The binder covered a surface made of one helix and two neighboring loops on an mRNA interferase from Gammaproteobacteria. The binder was a nanobody, numbered here sequentially along its chain. All structures and all shifts in binding came from computation, not from experiment.

Target sequence: MAYKRGGIYLANFNPSKGTEAGKIRPCVVMQSDLLNEAGHPSTTVLPLTTQLIDDAAPLRYRINSRDNLKTDSDIMLDQTRTIDNQRIKGNILTSLSNAEIIEVEMLWQTVLGFD

Starting nanobody: QVQLQESGGGLVQAGGSLRLSCAASGSISGIAIAGWYRQAPGKQRELVAAITSRGRLYYANSVKGRFTISRDNAANTVYLQMNSLKPEDTAVYYCNVMQKKTPIYLRQYWGQGTQVTVSS

Predicted starting complex, target first:
Amino acid sequence: MAYKRGGIYLANFNPSKGTEAGKIRPCVVMQSDLLNEAGHPSTTVLPLTTQLIDDAAPLRYRINSRDNLKTDSDIMLDQTRTIDNQRIKGNILTSLSNAEIIEVEMLWQTVLGFD
Amino acid sequence: QVQLQESGGGLVQAGGSLRLSCAASGSISGIAIAGWYRQAPGKQRELVAAITSRGRLYYANSVKGRFTISRDNAANTVYLQMNSLKPEDTAVYYCNVMQKKTPIYLRQYWGQGTQVTVSS
């Protein structure tokens, strides 16, 4: 199964340490499709949470429920993880639009200090 | 307490050009990102283009190669040059800035919007 950049999938983030996001939760794949299509064994993702925080840019990006993502969620831009592909389970839940991917990139690069 | 004033919208034939302007005033220090969003009837507001304080540029795929964002820091003004306009570019265009309000959080400000209508 080739994961797609901007695709949202369930992943197992356990065990976690300290302030790391744990649990089984949705995540958005932000890794280049060049790597995904080549079968790279790990995937860089941003986890989602249903514990919403309004006005929290650049740390949070709000995604409303749609498709198989059943609950409004925040993408946690300060929780970047590279995870083994075995942690990603099931079919795609939904996808970010091209405009949403670019907005996530804009905020994410701010968190990472590229601005 | 940032005030944003858009101008430059209007009606234009497909293939034509418009230039949008957004003048920022008020407490304008610490603006990290400025840009343009658009909203067509029945659709959600979407990012069109943005520019960061250090000059990094972002464009939606649908406008790459046709639209150019720029800024004049002396005038506190951001521009959107819109070339090769298509009917699907018809929308209300909103200026947006993201200002540092705390060490880590940004606050967004929005203009009132300017209508762009592209006829075939």

At the outset, binder Ile33, Leu47, Tyr58 and Met98 lay along the target helix, between them covering its Ile102, Glu103, Glu105, Met106, Leu107 and Gln109, and binder Tyr37 hydrogen-bonded to target Glu103. In CDR3, Tyr105 and Leu106 met the target loop from Ala56 to Leu59, while Arg54 of CDR2 rested on the target's terminal Asp115. Every substitution was made in the nanobody, and each variant was built from and compared with the incumbent, the best design up to that point.

Y59H/L106Y produced a large predicted loss. Tyr59 in CDR2 had only grazed target Ile102, whereas Leu106 in CDR3 had lain against target Ala57 and Pro58, with a main-chain hydrogen bond to Ala57. The variant could not be placed reliably on the target. The closer involvement of Leu106 made it the likelier cause, though the substitutions were not separated.

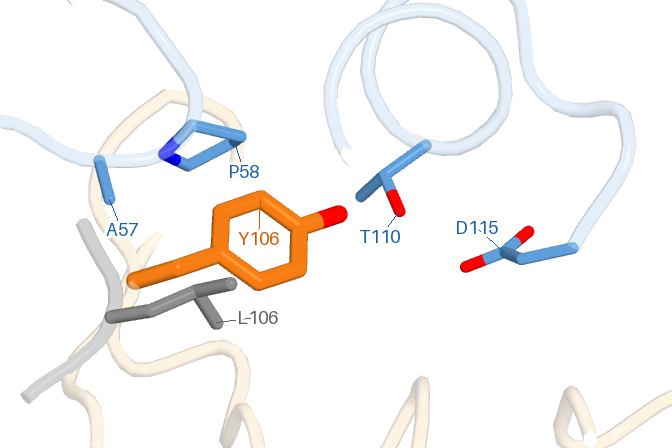
L106Y beside target Ala57, Pro58, Thr110 and Asp115, with the old side chain in gray, the new one in orange and target residues in blue. In every panel, a dashed line is a polar contact in that particular model; the text follows the consensus of the predictions, so the two can differ.

With L57E/Q108R, the modelled interface improved. Position 57 in CDR2 had no lasting contact before or after. In CDR3, Gln108 had also been unengaged, but the longer, positively charged arginine formed a salt bridge with target Glu103. That pairing plausibly accounted for the gain, which came even as binder Leu47 lost touch with target Met106. The variant became the incumbent.

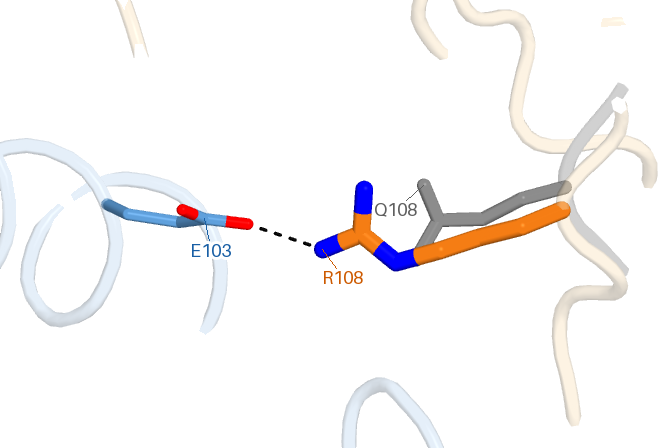
Q108R with target Glu103.

Y58F/L106H/R108I was predicted to be severely damaging, and no dependable binding arrangement emerged. It removed the CDR2 Tyr58 hydroxyl, and with it the side chain's means of hydrogen bonding to target Gln109. It also set a polar ring where Leu106 had met target Pro58, and took away the charge paired with target Glu103. Any of these could have contributed.

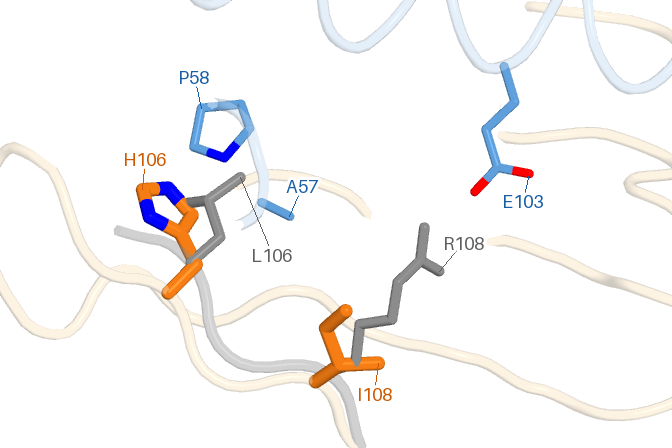
L106H and R108I, overlaid on the earlier design's pose, with target Ala57, Pro58 and Glu103.

Y59R was predicted to be tolerated, with no appreciable change. Arginine, like tyrosine, only brushed target Ile102, so this CDR2 position appeared peripheral. Binder Arg56 lost a hydrogen bond to target Gln109 at no evident net cost. The incumbent was retained.

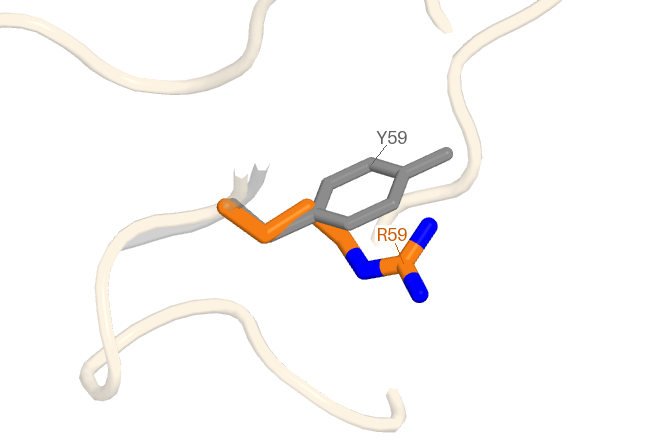
Y59R, with no target residue near enough to be drawn.

After R108Y alone, computed binding went down sharply, and the nanobody had no well-defined placement. Tyrosine could not replace the salt bridge to target Glu103. Because the starting design had docked with an uncharged glutamine here, the lost charge was probably only part of the explanation, and the rigid ring may also have fitted poorly.

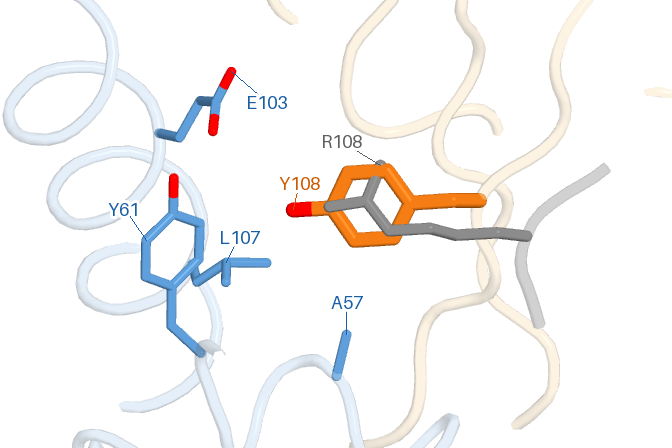
R108Y among target Ala57, Tyr61, Glu103 and Leu107.

A32N/K101S gave a predicted gain. Ala32 in CDR1 had made no persistent contact, but the asparagine amide hydrogen-bonded to target Thr110 and Asp115, a likely source of the benefit. Position 101 in CDR3 stayed out of the interface. Elsewhere, binder Ala50 settled against target Met106, while binder Leu47 and Arg56 lost their contacts with target Glu103 and Gln109, respectively. Both substitutions were carried forward.

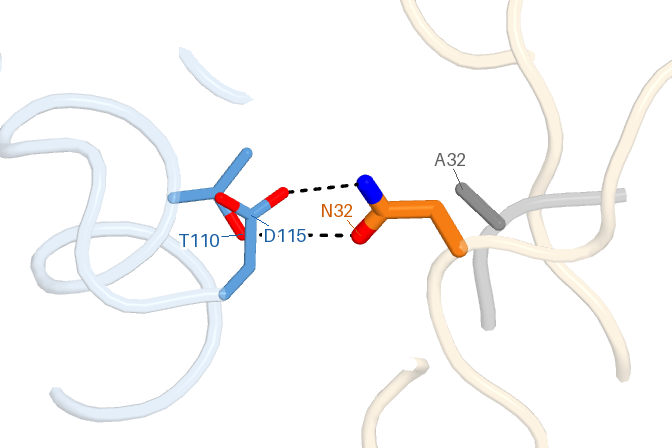
A32N with target Thr110 and Asp115.

For R54P/L106F, predicted affinity fell steeply. Arg54 in CDR2 had lain against target Asp115 and hydrogen-bonded to its backbone. Proline, which has no hydrogen-bond donor, made no sustained contact, and binder Asn32 also lost its bonds to target Thr110 and Asp115. Phe106 kept the leucine's contacts and reached target Thr110, and binder Thr52 gained contact with target Met106. The pattern pointed to disruption around the target's terminus, without clearing the phenylalanine.

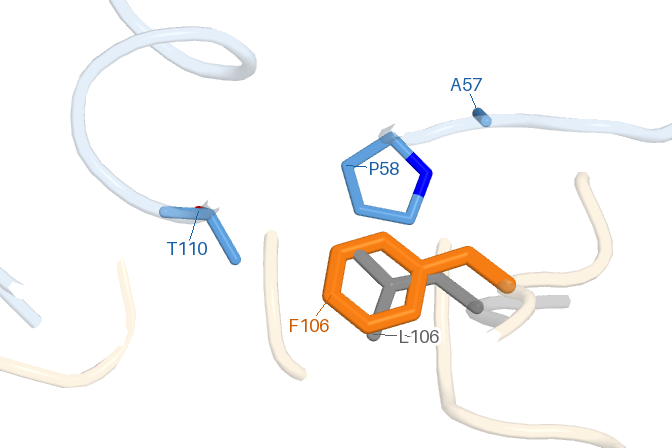
L106F against target Ala57, Pro58 and Thr110.

When I104Y/Y105F was introduced into CDR3, the modelled interface deteriorated. Phe105 preserved the tyrosine's contacts with target Ala56 and Leu59. Ile104 had packed against target Leu59, but Tyr104 merely skimmed that residue and the adjacent Ala57 and Pro58. A branched aliphatic side chain seemed to suit this spot better than a large ring.

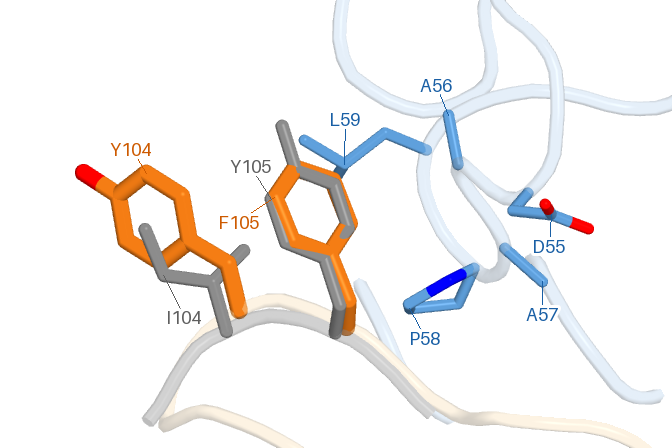
I104Y and Y105F along the target loop from Asp55 to Leu59.

Y105P/L106Y led to a large predicted loss and left the binding geometry unresolved. The original CDR3 residues had together covered target Ala56 to Leu59. Proline removed an aromatic surface and restricted the backbone next to the main-chain hydrogen bond with target Ala57, while tyrosine added bulk at that same site. Either might have unsettled the meeting of the two loops.

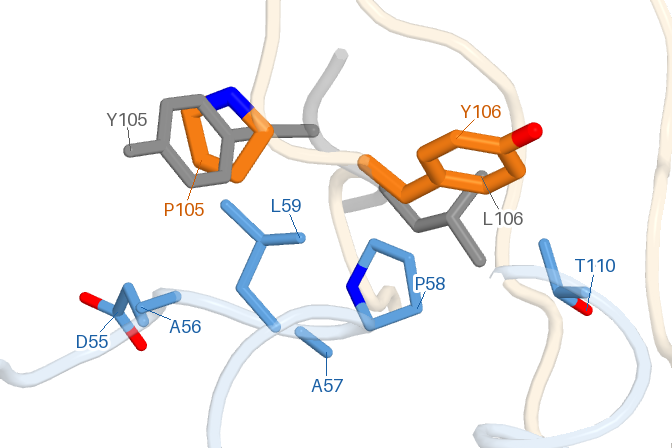
Y105P and L106Y with target Asp55 to Leu59 and Thr110.

Predicted affinity rose with I28S/K100R/I104V. In CDR3, Lys100 had found no stable partner, whereas arginine formed a salt bridge with target Asp115, perhaps because its longer reach and broad guanidinium group suited the carboxylate. Val104 kept the contact with target Leu59, and position 28 in CDR1 remained uninvolved. Binder Asn32 also gained packing against target Asp115, as did binder Leu106 against target Thr110. The salt bridge was the most apparent explanation, though it was not tested alone. This variant became the incumbent.

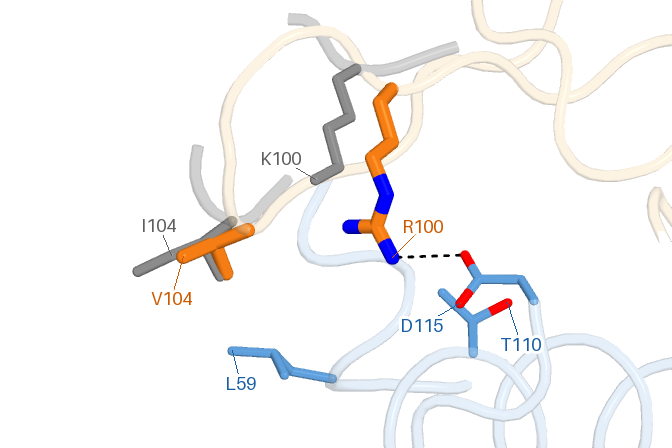
K100R and I104V with target Leu59, Thr110 and Asp115.

N32Q/R100K/Y105R sent computed binding far down. Asn32 had hydrogen-bonded to target Gln109, Thr110 and Asp115, but the longer glutamine made only glancing contact with Asp115. Lys100 lost the salt bridge despite keeping the positive charge. Arg105 still lay on target Ala56 and Leu59, although binder Tyr58, Val104 and Leu106 each lost some packing. Side-chain length and shape therefore appeared to matter near target Asp115, beyond polarity or charge.

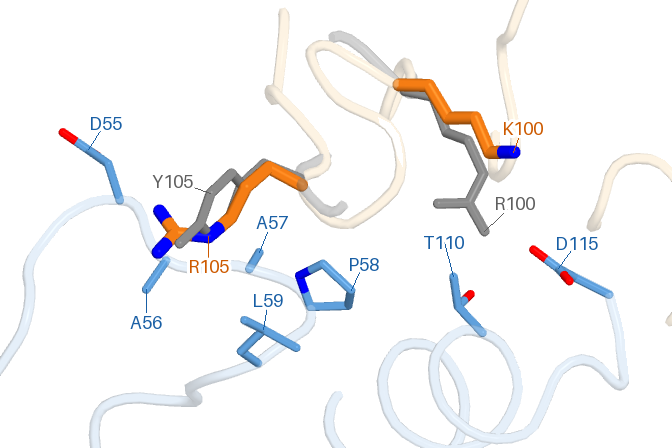
R100K and Y105R with target Asp55 to Leu59, Thr110 and Asp115.

R54N/V104D was predicted to be highly damaging, and yielded no trustworthy model of the complex. Arg54 had covered target Phe114 and Asp115 and hydrogen-bonded to the Phe114 backbone, a span that asparagine was probably too short to match. Aspartate put a charge where Val104 had made nonpolar contact with target Leu59. Their separate effects could not be determined.

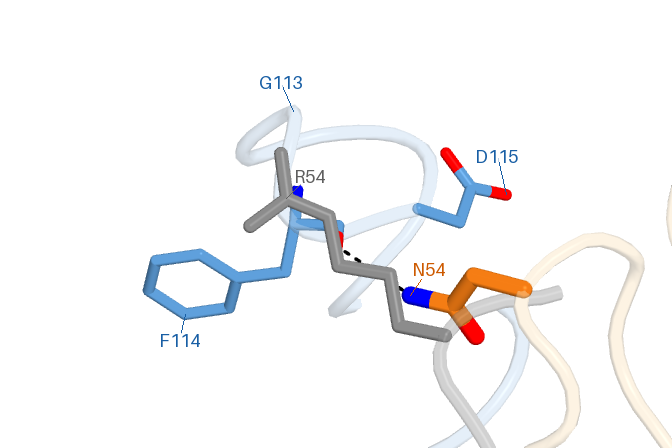
R54N near target Gly113, Phe114 and Asp115.

Following N32V/R56E/L106Y, predicted affinity fell markedly and the nanobody's placement became uncertain. Valine could not supply the side-chain hydrogen bonds of Asn32. In CDR2, Arg56 had lightly touched target Glu105, which a glutamate might repel. Tyrosine again replaced Leu106, here from between target Pro58 and Thr110, so each substitution offered a possible cause.

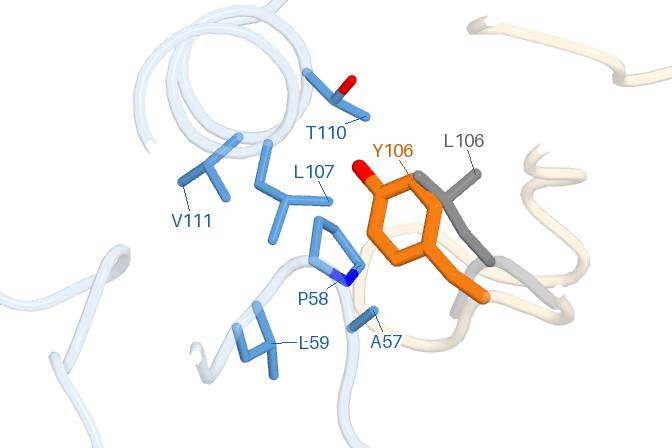
L106Y, overlaid on the earlier design's pose, with target Ala57, Pro58, Leu59, Leu107, Thr110 and Val111.

Q99Y was predicted to be advantageous. Neither glutamine nor tyrosine at this CDR3 position made a steady contact with the target. Binder Tyr58 gained a hydrogen bond to target Glu105, while binder Asn32 lost its bond to target Thr110 and its packing against Asp115. These shifts did not clearly explain the gain, which may have reflected an indirect effect on CDR3 shape. The substitution was kept in the new incumbent.

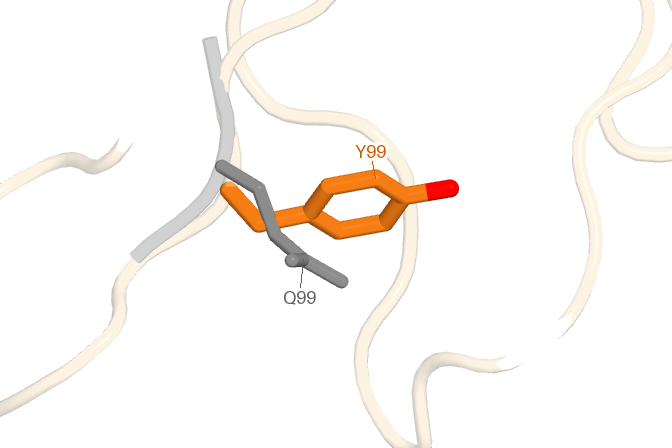
Q99Y, with no target residue within drawing range.

With I33Y/Y58W, the modelled interface deteriorated greatly. Tyr33 in CDR1 still met target Met106. Tyr58 had spanned target Ile102, Glu105 and Met106 and hydrogen-bonded to Glu105, but tryptophan retained only the Ile102 contact. Binder Ala50 and Leu106 lost their contacts with target Met106 and Thr110, respectively, although Leu106 regained packing on target Ala57. The added bulk may have kept the nanobody from seating closely on the helix.

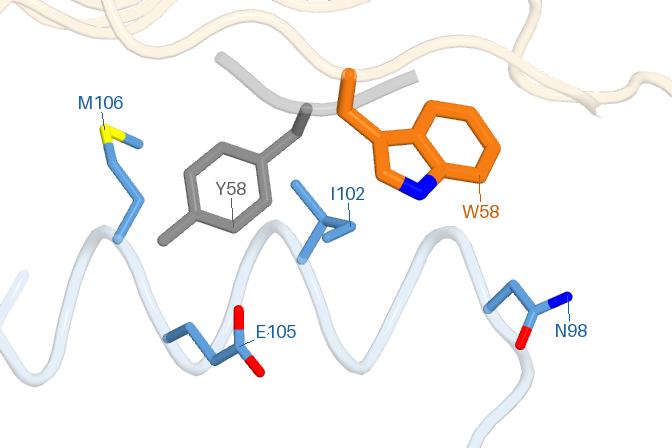
Y58W beside target Asn98, Ile102, Glu105 and Met106.

Y58T/M98I/Y105N brought a heavy predicted loss, with no credible docked structure. Small polar residues replaced the rings that had covered the target helix (binder Tyr58) and target Ala56 and Leu59 (binder Tyr105). In CDR3, a branched isoleucine replaced the flexible Met98 that had reached target Leu107. Reduced nonpolar coverage was a plausible cause, but could not be assigned to one site.

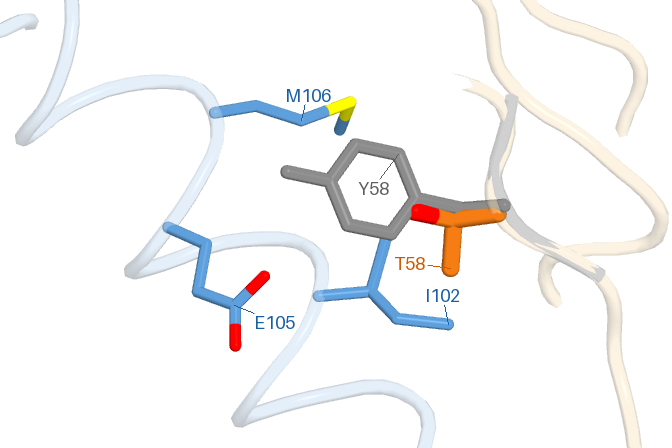
Y58T, overlaid on the earlier design's pose, with target Ile102, Glu105 and Met106.

On substitution with I33S/R100Y, computed binding went down substantially. Serine scarcely reached target Met106, against which Ile33 had packed. Tyr100 gave up the salt bridge to target Asp115 for a marginal contact with target Thr110, and binder Leu106 lost its own contact with that threonine. The hydrophobic and electrostatic losses may both have counted.

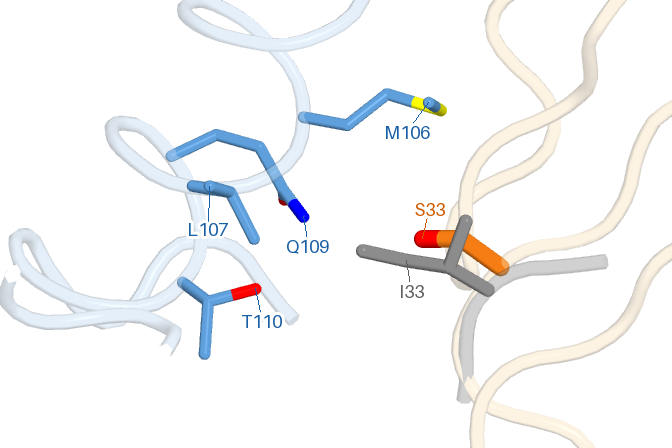
I33S facing target Met106, Leu107, Gln109 and Thr110.

For T52N/V104A/Y105I, predicted affinity fell. In CDR2, Thr52 had packed against target Gln109, whereas asparagine only grazed target Asp115. Ala104 seemed too small to engage target Leu59 fully, while Ile105 kept the tyrosine's contacts. Binder Arg54 lost its hold on target Phe114, and binder Arg56 its salt bridge to target Glu105. New contacts from binder Tyr37 and Leu47 to target Glu103, and a hydrogen bond from binder Tyr58 to target Gln109, evidently did not compensate.

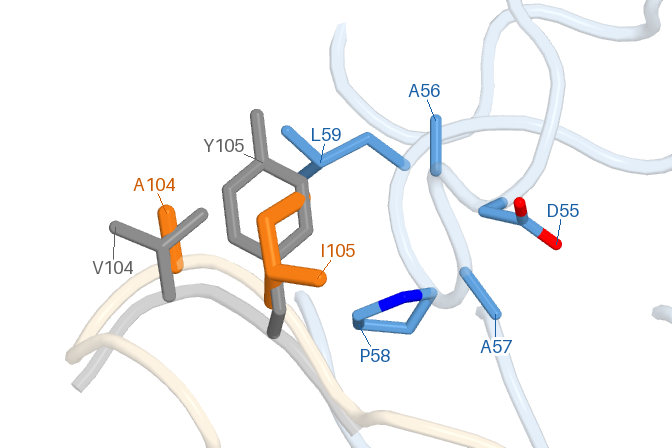
V104A and Y105I along target Asp55 to Leu59.

The best design overall was thus the incumbent established by Q99Y, carrying I28S/A32N/L57E/Q99Y/K100R/K101S/I104V/Q108R. Its predicted binding was far better than that of the starting nanobody, and its interface was modelled with confidence.

Final nanobody: QVQLQESGGGLVQAGGSLRLSCAASGSSSGINIAGWYRQAPGKQRELVAAITSRGREYYANSVKGRFTISRDNAANTVYLQMNSLKPEDTAVYYCNVMYRSTPVYLRRYWGQGTQVTVSS

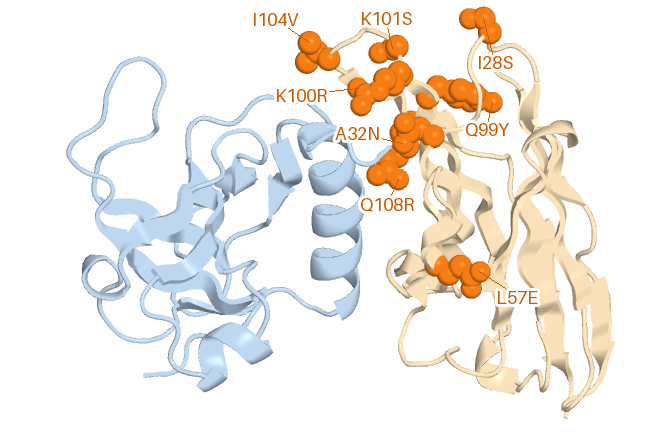
The whole final complex, with the target in pale blue, the binder in pale orange and side chains that differ from the start as orange spheres.

Taken together, the predictions favored a nonpolar center bordered by partners for the target's acidic residues. Binder Ile33, Ala50 and Tyr58 covered target Met106, with binder Leu47 on target Ile102 and binder Met98 on target Leu107. Tyrosine suited position 58 by offering both a flat ring and a hydroxyl. Around this center, binder Arg108, Arg56 and Arg100 paired with target Glu103, Glu105 and Asp115, respectively. The target's terminus was also held by the short amide of binder Asn32 and the long side chain of binder Arg54. Against the target loop from Ala56 to Leu59, the predictions favored valine or isoleucine at binder position 104, tyrosine at 105 and leucine at 106, whose backbone bonded to target Ala57. Tyrosine was also preferred at binder position 99, for reasons the contacts did not reveal.

The predictions argued against replacing the arginines at binder positions 54, 100 and 108, exchanging Asn32, resizing Ile33 or Tyr58, placing a ring at 106, or putting an acidic, very small or aromatic residue at 104. Of these cautions, only the one at position 108 rested on a substitution tested alone, and the others were inferred from combined changes.